Engineer: The target is PTS lactose/cellobiose transporter subunit IIA from Erysipelotrichaceae: MEALENVSFQIISYAGSAKAKCYEALQAVKAGDFEKAELLLKEGQELFIEAHKVHTQLIQKEANNEAVTPTLLLIHAEDQLMNAEISREYLLEIIALQKEVAQLKKEK

The starting binder is a nanobody: QVQLQESGGGLVQPGGSLRLSCAASGSTFSDYFMGWYRQPPGKQREWVATISTLGQPFYADSVKGRFAISRDNAKNTVYLQMNDLKPEDTAVYYCNAAKGLASSWGQGTQVTVSS

Predicted structure:
């Protein structure tokens, strides 16, 4: 009960922080600072990994005969985890495109 | 509901390698987080590796750098390449498929690392 609530908050916190790093990276891309964007994406990836590790605690509890009752908080945590993953994937594609455009401008 | 079937377990000497496979049927595989868990003798089931719906892998610290998880959505299969195996890797290995709050398990495949 308290453990499930703590795990849900940890997922929300790590996923939220990972997403924030992705948005900061987007701002760095818009400013042309691709090195800063890469660093921020790496930091966001590490936070996303932590969110997944916490999420596996729920799967382990269920596998070890500890019931997991769905709550609105847990459902929200699942939404935030997926949102962070998708946001990162699209941002990586945008960064790749921006780098290609910058290179093409140099080549004329 | 997804059904999972593990294969590829066996007996191997320390330092050896094995590749586990988990074939999924009965549902849309691409929507699932796929994972490997293991249960060592006399211990509780513990997480080993997960691969996200978008193909991003995650590992427990004890296997990082030695194990590699991958998925092939066209074949509805997840793999666990296990290298540099150690006696403490001896366990029944279980495949897990998770979607939202739902989770499914295979029946397990035995991996034994013994000199």

Where do they meet?

Analyst: On a mostly helical surface. Numbering each chain sequentially, binder Phe33 in CDR1 and Phe58 in CDR2 lie against target His52, while binder Ser52 hydrogen-bonds to target Glu85. The framework covers target Ile59 and Gln60, and CDR3 reaches target Pro70, Leu74 and Glu78. All structures and effects on binding here come from computation, not experiment.

Engineer: Can the G100H variant out-bind the starting design?

Analyst: No, it is predicted to tie. Gly100 in CDR3 only grazes target Glu78. Histidine rests against that residue and adds a backbone hydrogen bond, to no evident benefit.

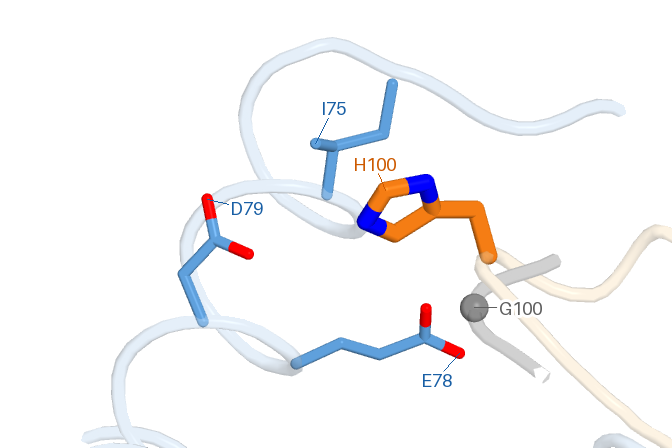
G100H, with the old side chain gray, the new orange, and target Ile75, Glu78 and Asp79 blue. Here and below, any dashes link polar atoms that lie close in one sampled model; a bond that most other predictions lack is treated as absent in the text.

Engineer: Would the binder bind better or worse after F58H?

Analyst: Worse, by prediction. Binder Phe58 contacts target Phe48, Ile49 and His52, a partly greasy patch that may suit polar histidine less. The variant has no reliable pose to confirm that.

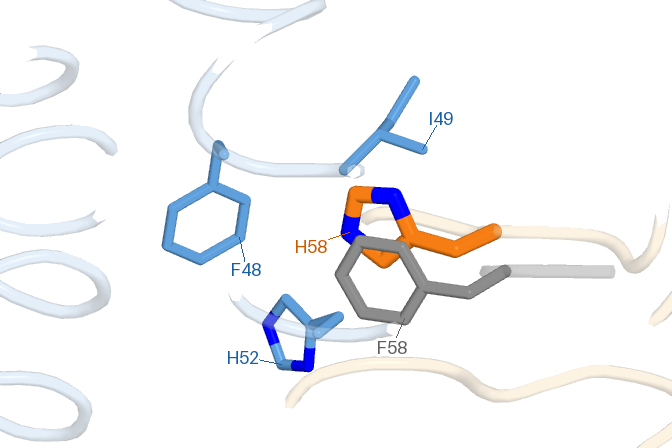
F58H beside target Phe48, Ile49 and His52.

Engineer: True or false: F33H/F58V would boost affinity.

Analyst: False; predicted affinity stays level. Binder His33 keeps target His52, leaves Met82 and hydrogen-bonds to Glu85, while binder Ser52 loses its bond there. The smaller Val58 keeps target Ile49 and trades Phe48 and His52 for Lys53.

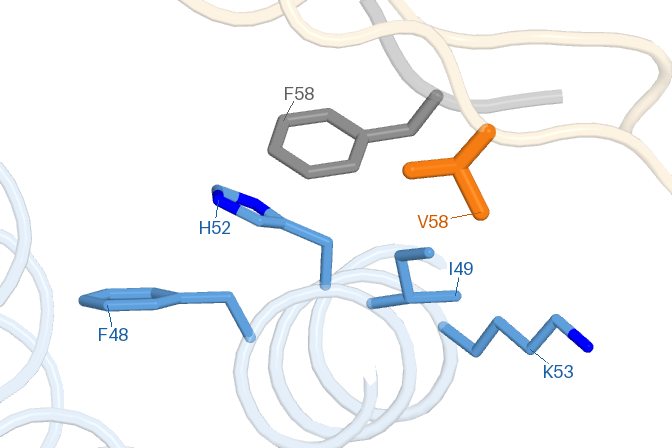
F58V beside target Phe48, Ile49, His52 and Lys53.

Engineer: Can F58L/A98V out-bind the running best, still the starting design?

Analyst: Yes, it is predicted to, and both edits carry forward. Binder Leu58 sits on target His52 and Lys53. In CDR3, Val98 meets target His55 and Ile59, where alanine only brushes Ile59. Binder Thr50 gains a hydrogen bond to target Thr56, though binder Asp61 loses its salt bridge to target Lys53. Neither edit can take sole credit.

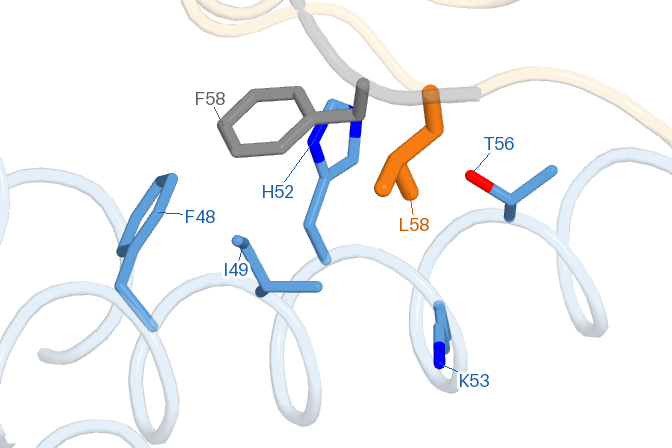
F58L with target Phe48, Ile49, His52, Lys53 and Thr56.

Engineer: Would binding be better or worse after S52N?

Analyst: Better, as modelled, so it joins the running best. Binder Ser52 touches target Phe48 and bonds to Glu85; the longer, still polar asparagine lies against target His52 instead. Binder Leu54 picks up target Phe48, and the framework gains contacts with target Gln60 and Ala63 while releasing Asn64. The benefit may come from this wider resettling.

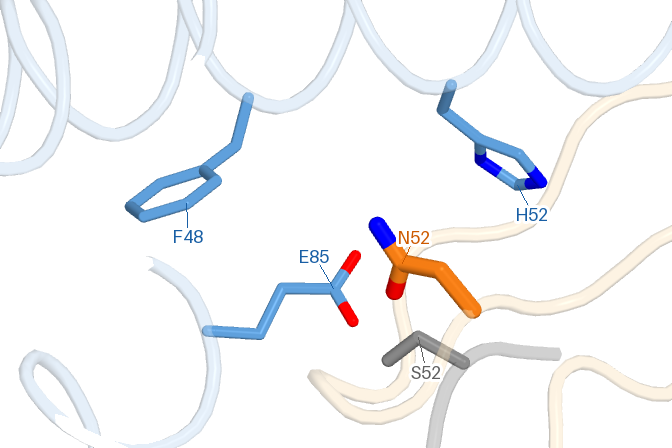
S52N among target Phe48, His52 and Glu85.

Engineer: True or false: F33S/L58F would raise affinity.

Analyst: False; computed affinity drops sharply. Binder Phe33 rests on target His52 and His55, and binder Leu58 on target His52 and Lys53. One ring is removed and another restored, but with no dependable pose, contacts cannot divide the blame.

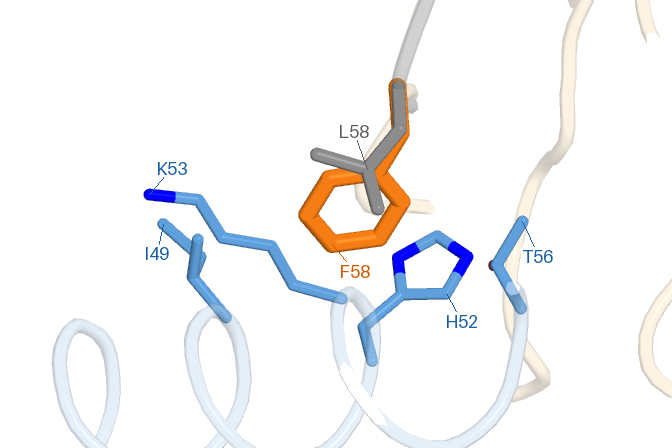
L58F, overlaid on the earlier design's pose, near target His52 and Lys53.

Engineer: Can T53S/G100R out-bind the running best?

Analyst: No, a tie is expected. Serine preserves the hydroxyl of CDR2's Thr53 and the hydrogen bond to target Glu85. Binder Arg100 forms a salt bridge with target Asp79, where glycine merely skims Glu78 and Met82, yet the pair brings no net gain.

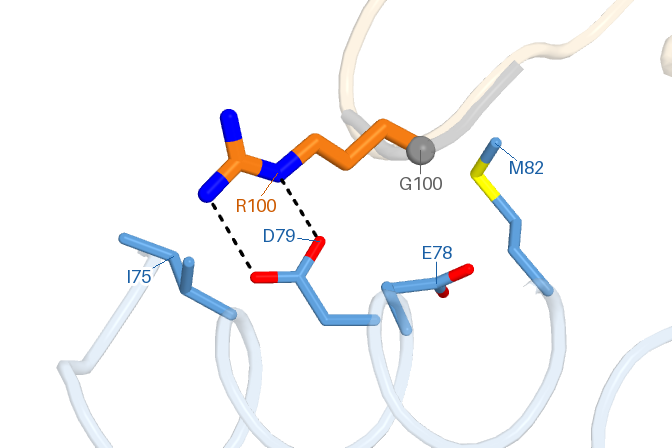
G100R near target Ile75, Glu78, Asp79 and Met82.

Engineer: Would the binder bind better or worse after F33H alone?

Analyst: Better, the prediction says, and it carries forward. Binder Phe33 contacts target His52 and His55; histidine stays on His55 and hydrogen-bonds to Glu85. A ring with polar nitrogens seems to suit a spot beside a carboxylate. Binder Asn52 also gains a backbone hydrogen bond to target His52, as binder Thr50 loses its bond to that residue.

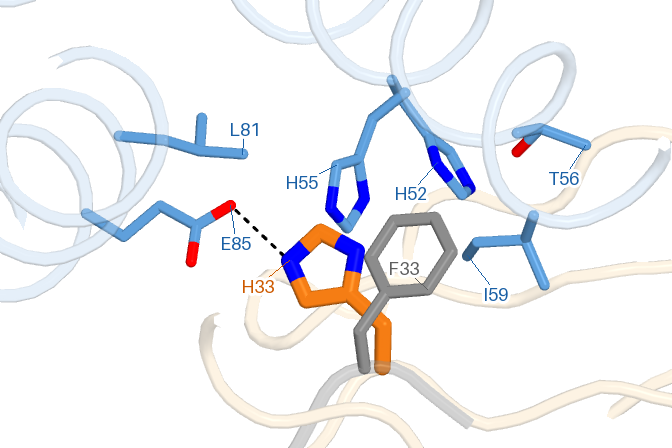
F33H with target His52, His55 and Glu85.

Engineer: True or false: L58F/N96L would boost affinity.

Analyst: False; predicted affinity falls steeply. Binder Leu58 lies on target His52 and Lys53, while Asn96 in CDR3 hardly reaches target Ile59. The variant cannot be placed with confidence, so its contacts offer no explanation.

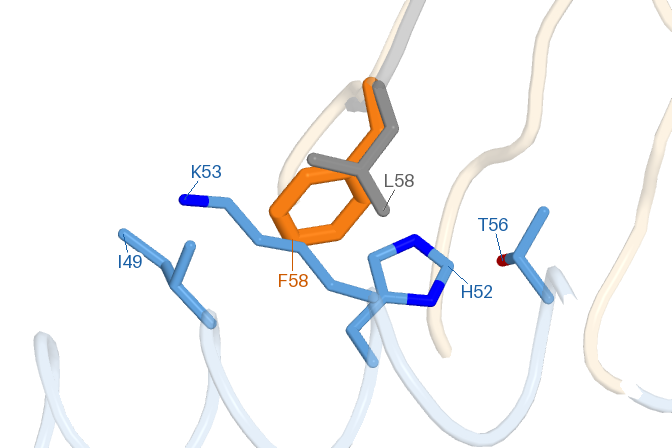
L58F, laid onto the earlier design's pose, with target Ile49, His52, Lys53 and Thr56.

Engineer: Can the L54F variant out-bind the running best?

Analyst: No, it ties in the model. At this CDR2 position, leucine and phenylalanine both contact target Phe48, Glu85 and Arg88, so leucine apparently supplies enough hydrophobic surface already.

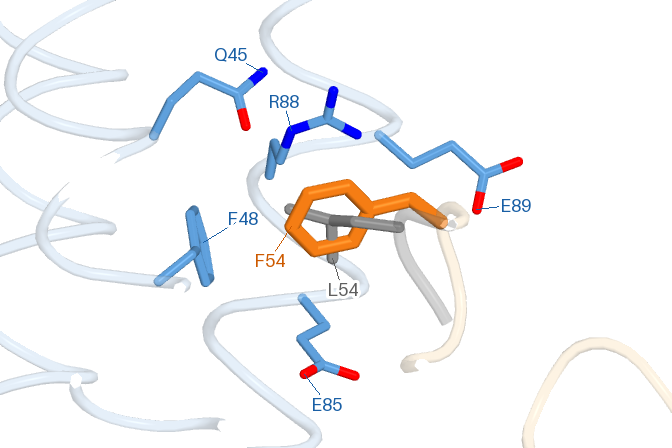
L54F beside target Phe48, Glu85 and Arg88.

Engineer: Would the binder do better or worse with L58F alone?

Analyst: Far worse, by prediction. Leucine's fit on target His52 and Lys53 gives way to an uncertain pose, so this edit could account for both paired losses that include it. Since the starting binder accommodates Phe58, the ring probably conflicts with the interface as later edits have reshaped it.

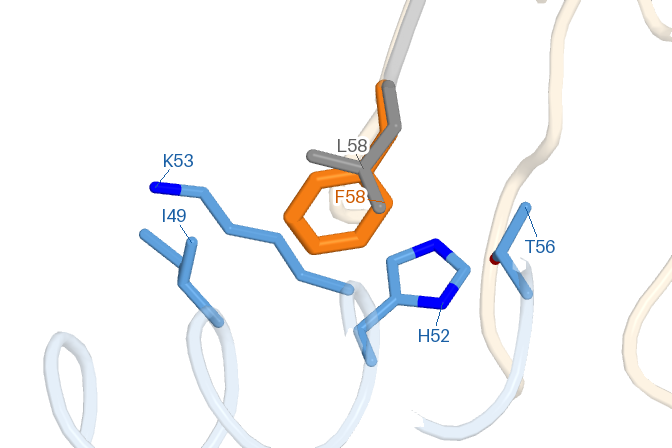
L58F, superimposed on the earlier design's pose, beside target His52 and Lys53.

Engineer: True or false: L54N would strengthen binding.

Analyst: False; modelled affinity goes down. Asparagine keeps target Arg88 but loses leucine's contacts with Phe48 and Glu85. The two are similar in size, which suggests that nonpolar character matters here.

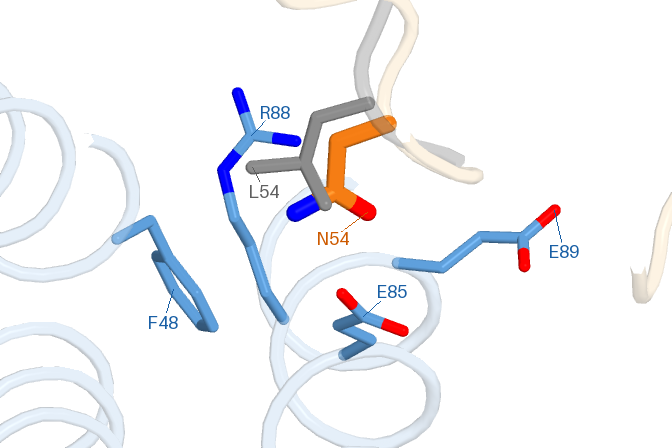
L54N near target Phe48, Glu85, Arg88 and Glu89.

Engineer: Can T50A out-bind the running best?

Analyst: No, predicted binding is about equal. Thr50 in CDR2 touches and hydrogen-bonds to target Thr56, whereas alanine scarcely reaches it or target His52. That bond appears dispensable.

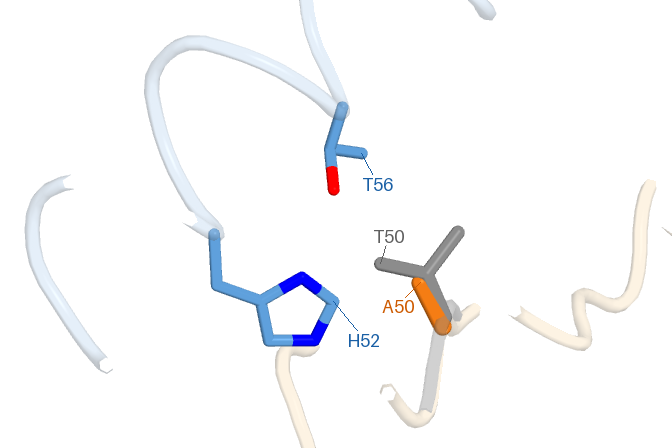
T50A facing target His52 and Thr56.

Engineer: Would binding be better or worse after H33Y/L54V?

Analyst: Much worse, as computed. Binder Tyr33 keeps target His55 and the Glu85 bond, adding His52 and Leu81. But the shorter Val54 trades target Phe48, Glu85 and Arg88 for Glu89, and binder Asn52 loses its backbone bond to target His52. Either edit, or both, could be responsible.

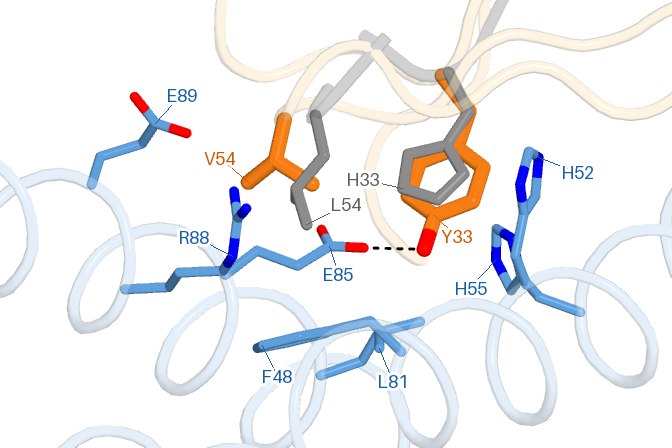
H33Y/L54V with target Phe48, His52, His55, Leu81, Glu85, Arg88 and Glu89.

Engineer: True or false: N52I would boost affinity.

Analyst: False; expected affinity drops a long way. Isoleucine contacts target Phe48 and His52 but lacks asparagine's backbone hydrogen bond to the latter. Binder His33 also slips off target His55, and framework contacts shift. A branched, nonpolar residue may disturb how the loop sits.

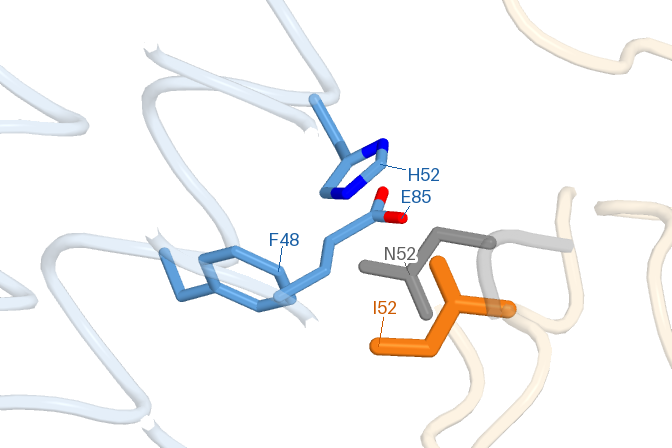
N52I among target Phe48, His52 and Glu85.

Engineer: Can V98L out-bind the running best?

Analyst: No, it is predicted to fall short. Leucine keeps valine's contact with target Ile59 and reaches His55, which valine no longer does in this design. However, binder Tyr37 loses target Gln60, so the extra bulk may nudge the framework away.

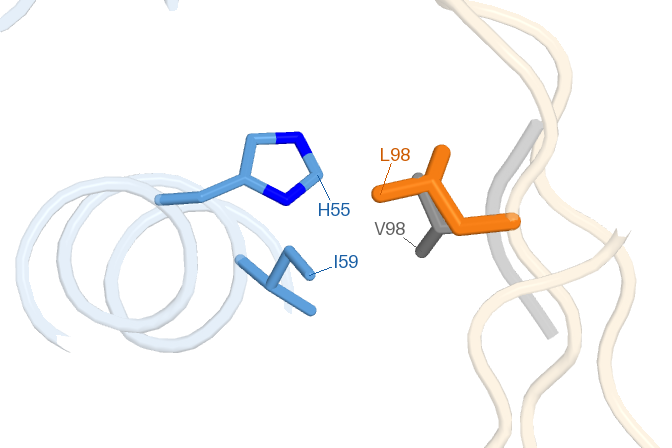
V98L beside target His55 and Ile59.

Engineer: Would the binder bind better or worse after T50R?

Analyst: Far worse, in the prediction, and no trustworthy pose emerges. Threonine sits against target Thr56 and alanine is tolerated, so a long, charged arginine plausibly has no room.

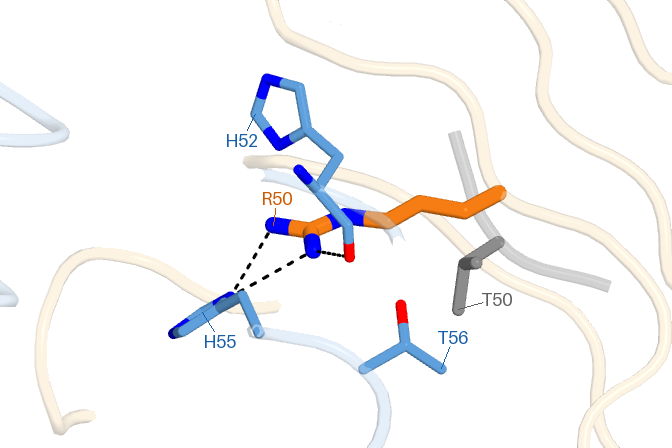
T50R near target His52, His55 and Thr56.

Engineer: True or false: N52H would raise affinity.

Analyst: False; computed affinity falls heavily. Binder Asn52 nestles against target His52 with a backbone hydrogen bond, while the variant's placement is unresolved. Histidine is polar too, so its size or shape may be the obstacle.

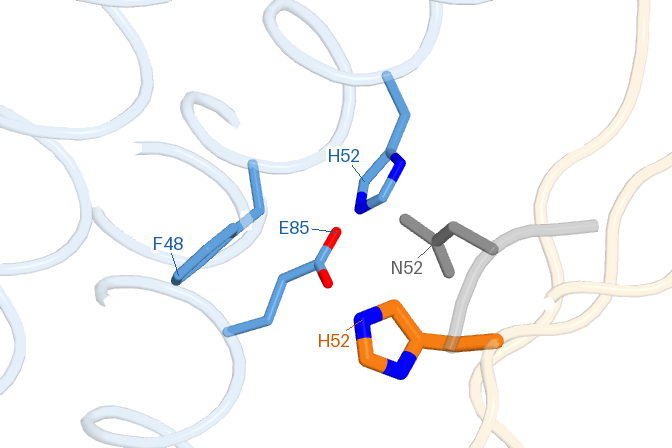
N52H among target Phe48, His52 and Glu85.

Engineer: Which design is best overall?

Analyst: The one carrying F33H/S52N/F58L/A98V, which has a confidently modelled interface and is predicted to bind far better than the start: QVQLQESGGGLVQPGGSLRLSCAASGSTFSDYHMGWYRQPPGKQREWVATINTLGQPLYADSVKGRFAISRDNAKNTVYLQMNDLKPEDTAVYYCNAVKGLASSWGQGTQVTVSS

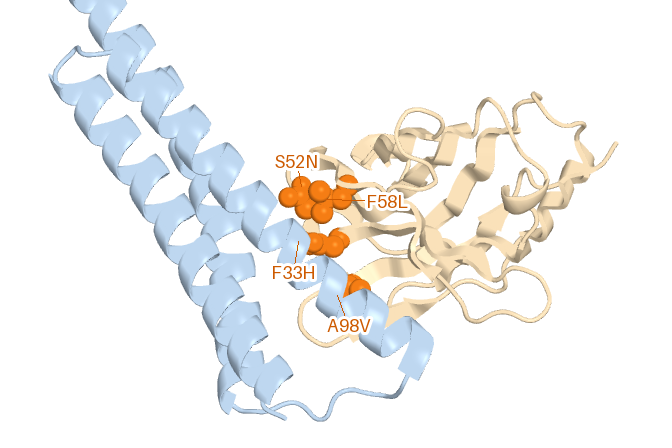
The final complex, with the target pale blue, the binder pale orange and side chains that differ from the start as orange spheres.

Engineer: What does this target want from a binder?

Analyst: The predictions favor moderately sized polar residues around target His52, His55 and Glu85: binder His33, Asn52 and a hydroxyl at 53. They favor hydrophobic support nearby, with leucine or phenylalanine at binder 54 against target Phe48, binder Leu58 on target His52 and Lys53, and binder Val98 on target Ile59. Framework Tyr37, Trp47 and Trp105 cover the target helix from Thr56 to Ala63, and binder Leu101 meets target Pro70, Leu74 and Ile75, though no variant tests those.

In this setting, the predictions disfavor isoleucine or histidine at binder 52, arginine at 50, asparagine at 54, leucine at 98 and a return to phenylalanine at 58. Added contacts at binder 100 bring no computed gain, so fit appears to matter more than simply touching more of the target.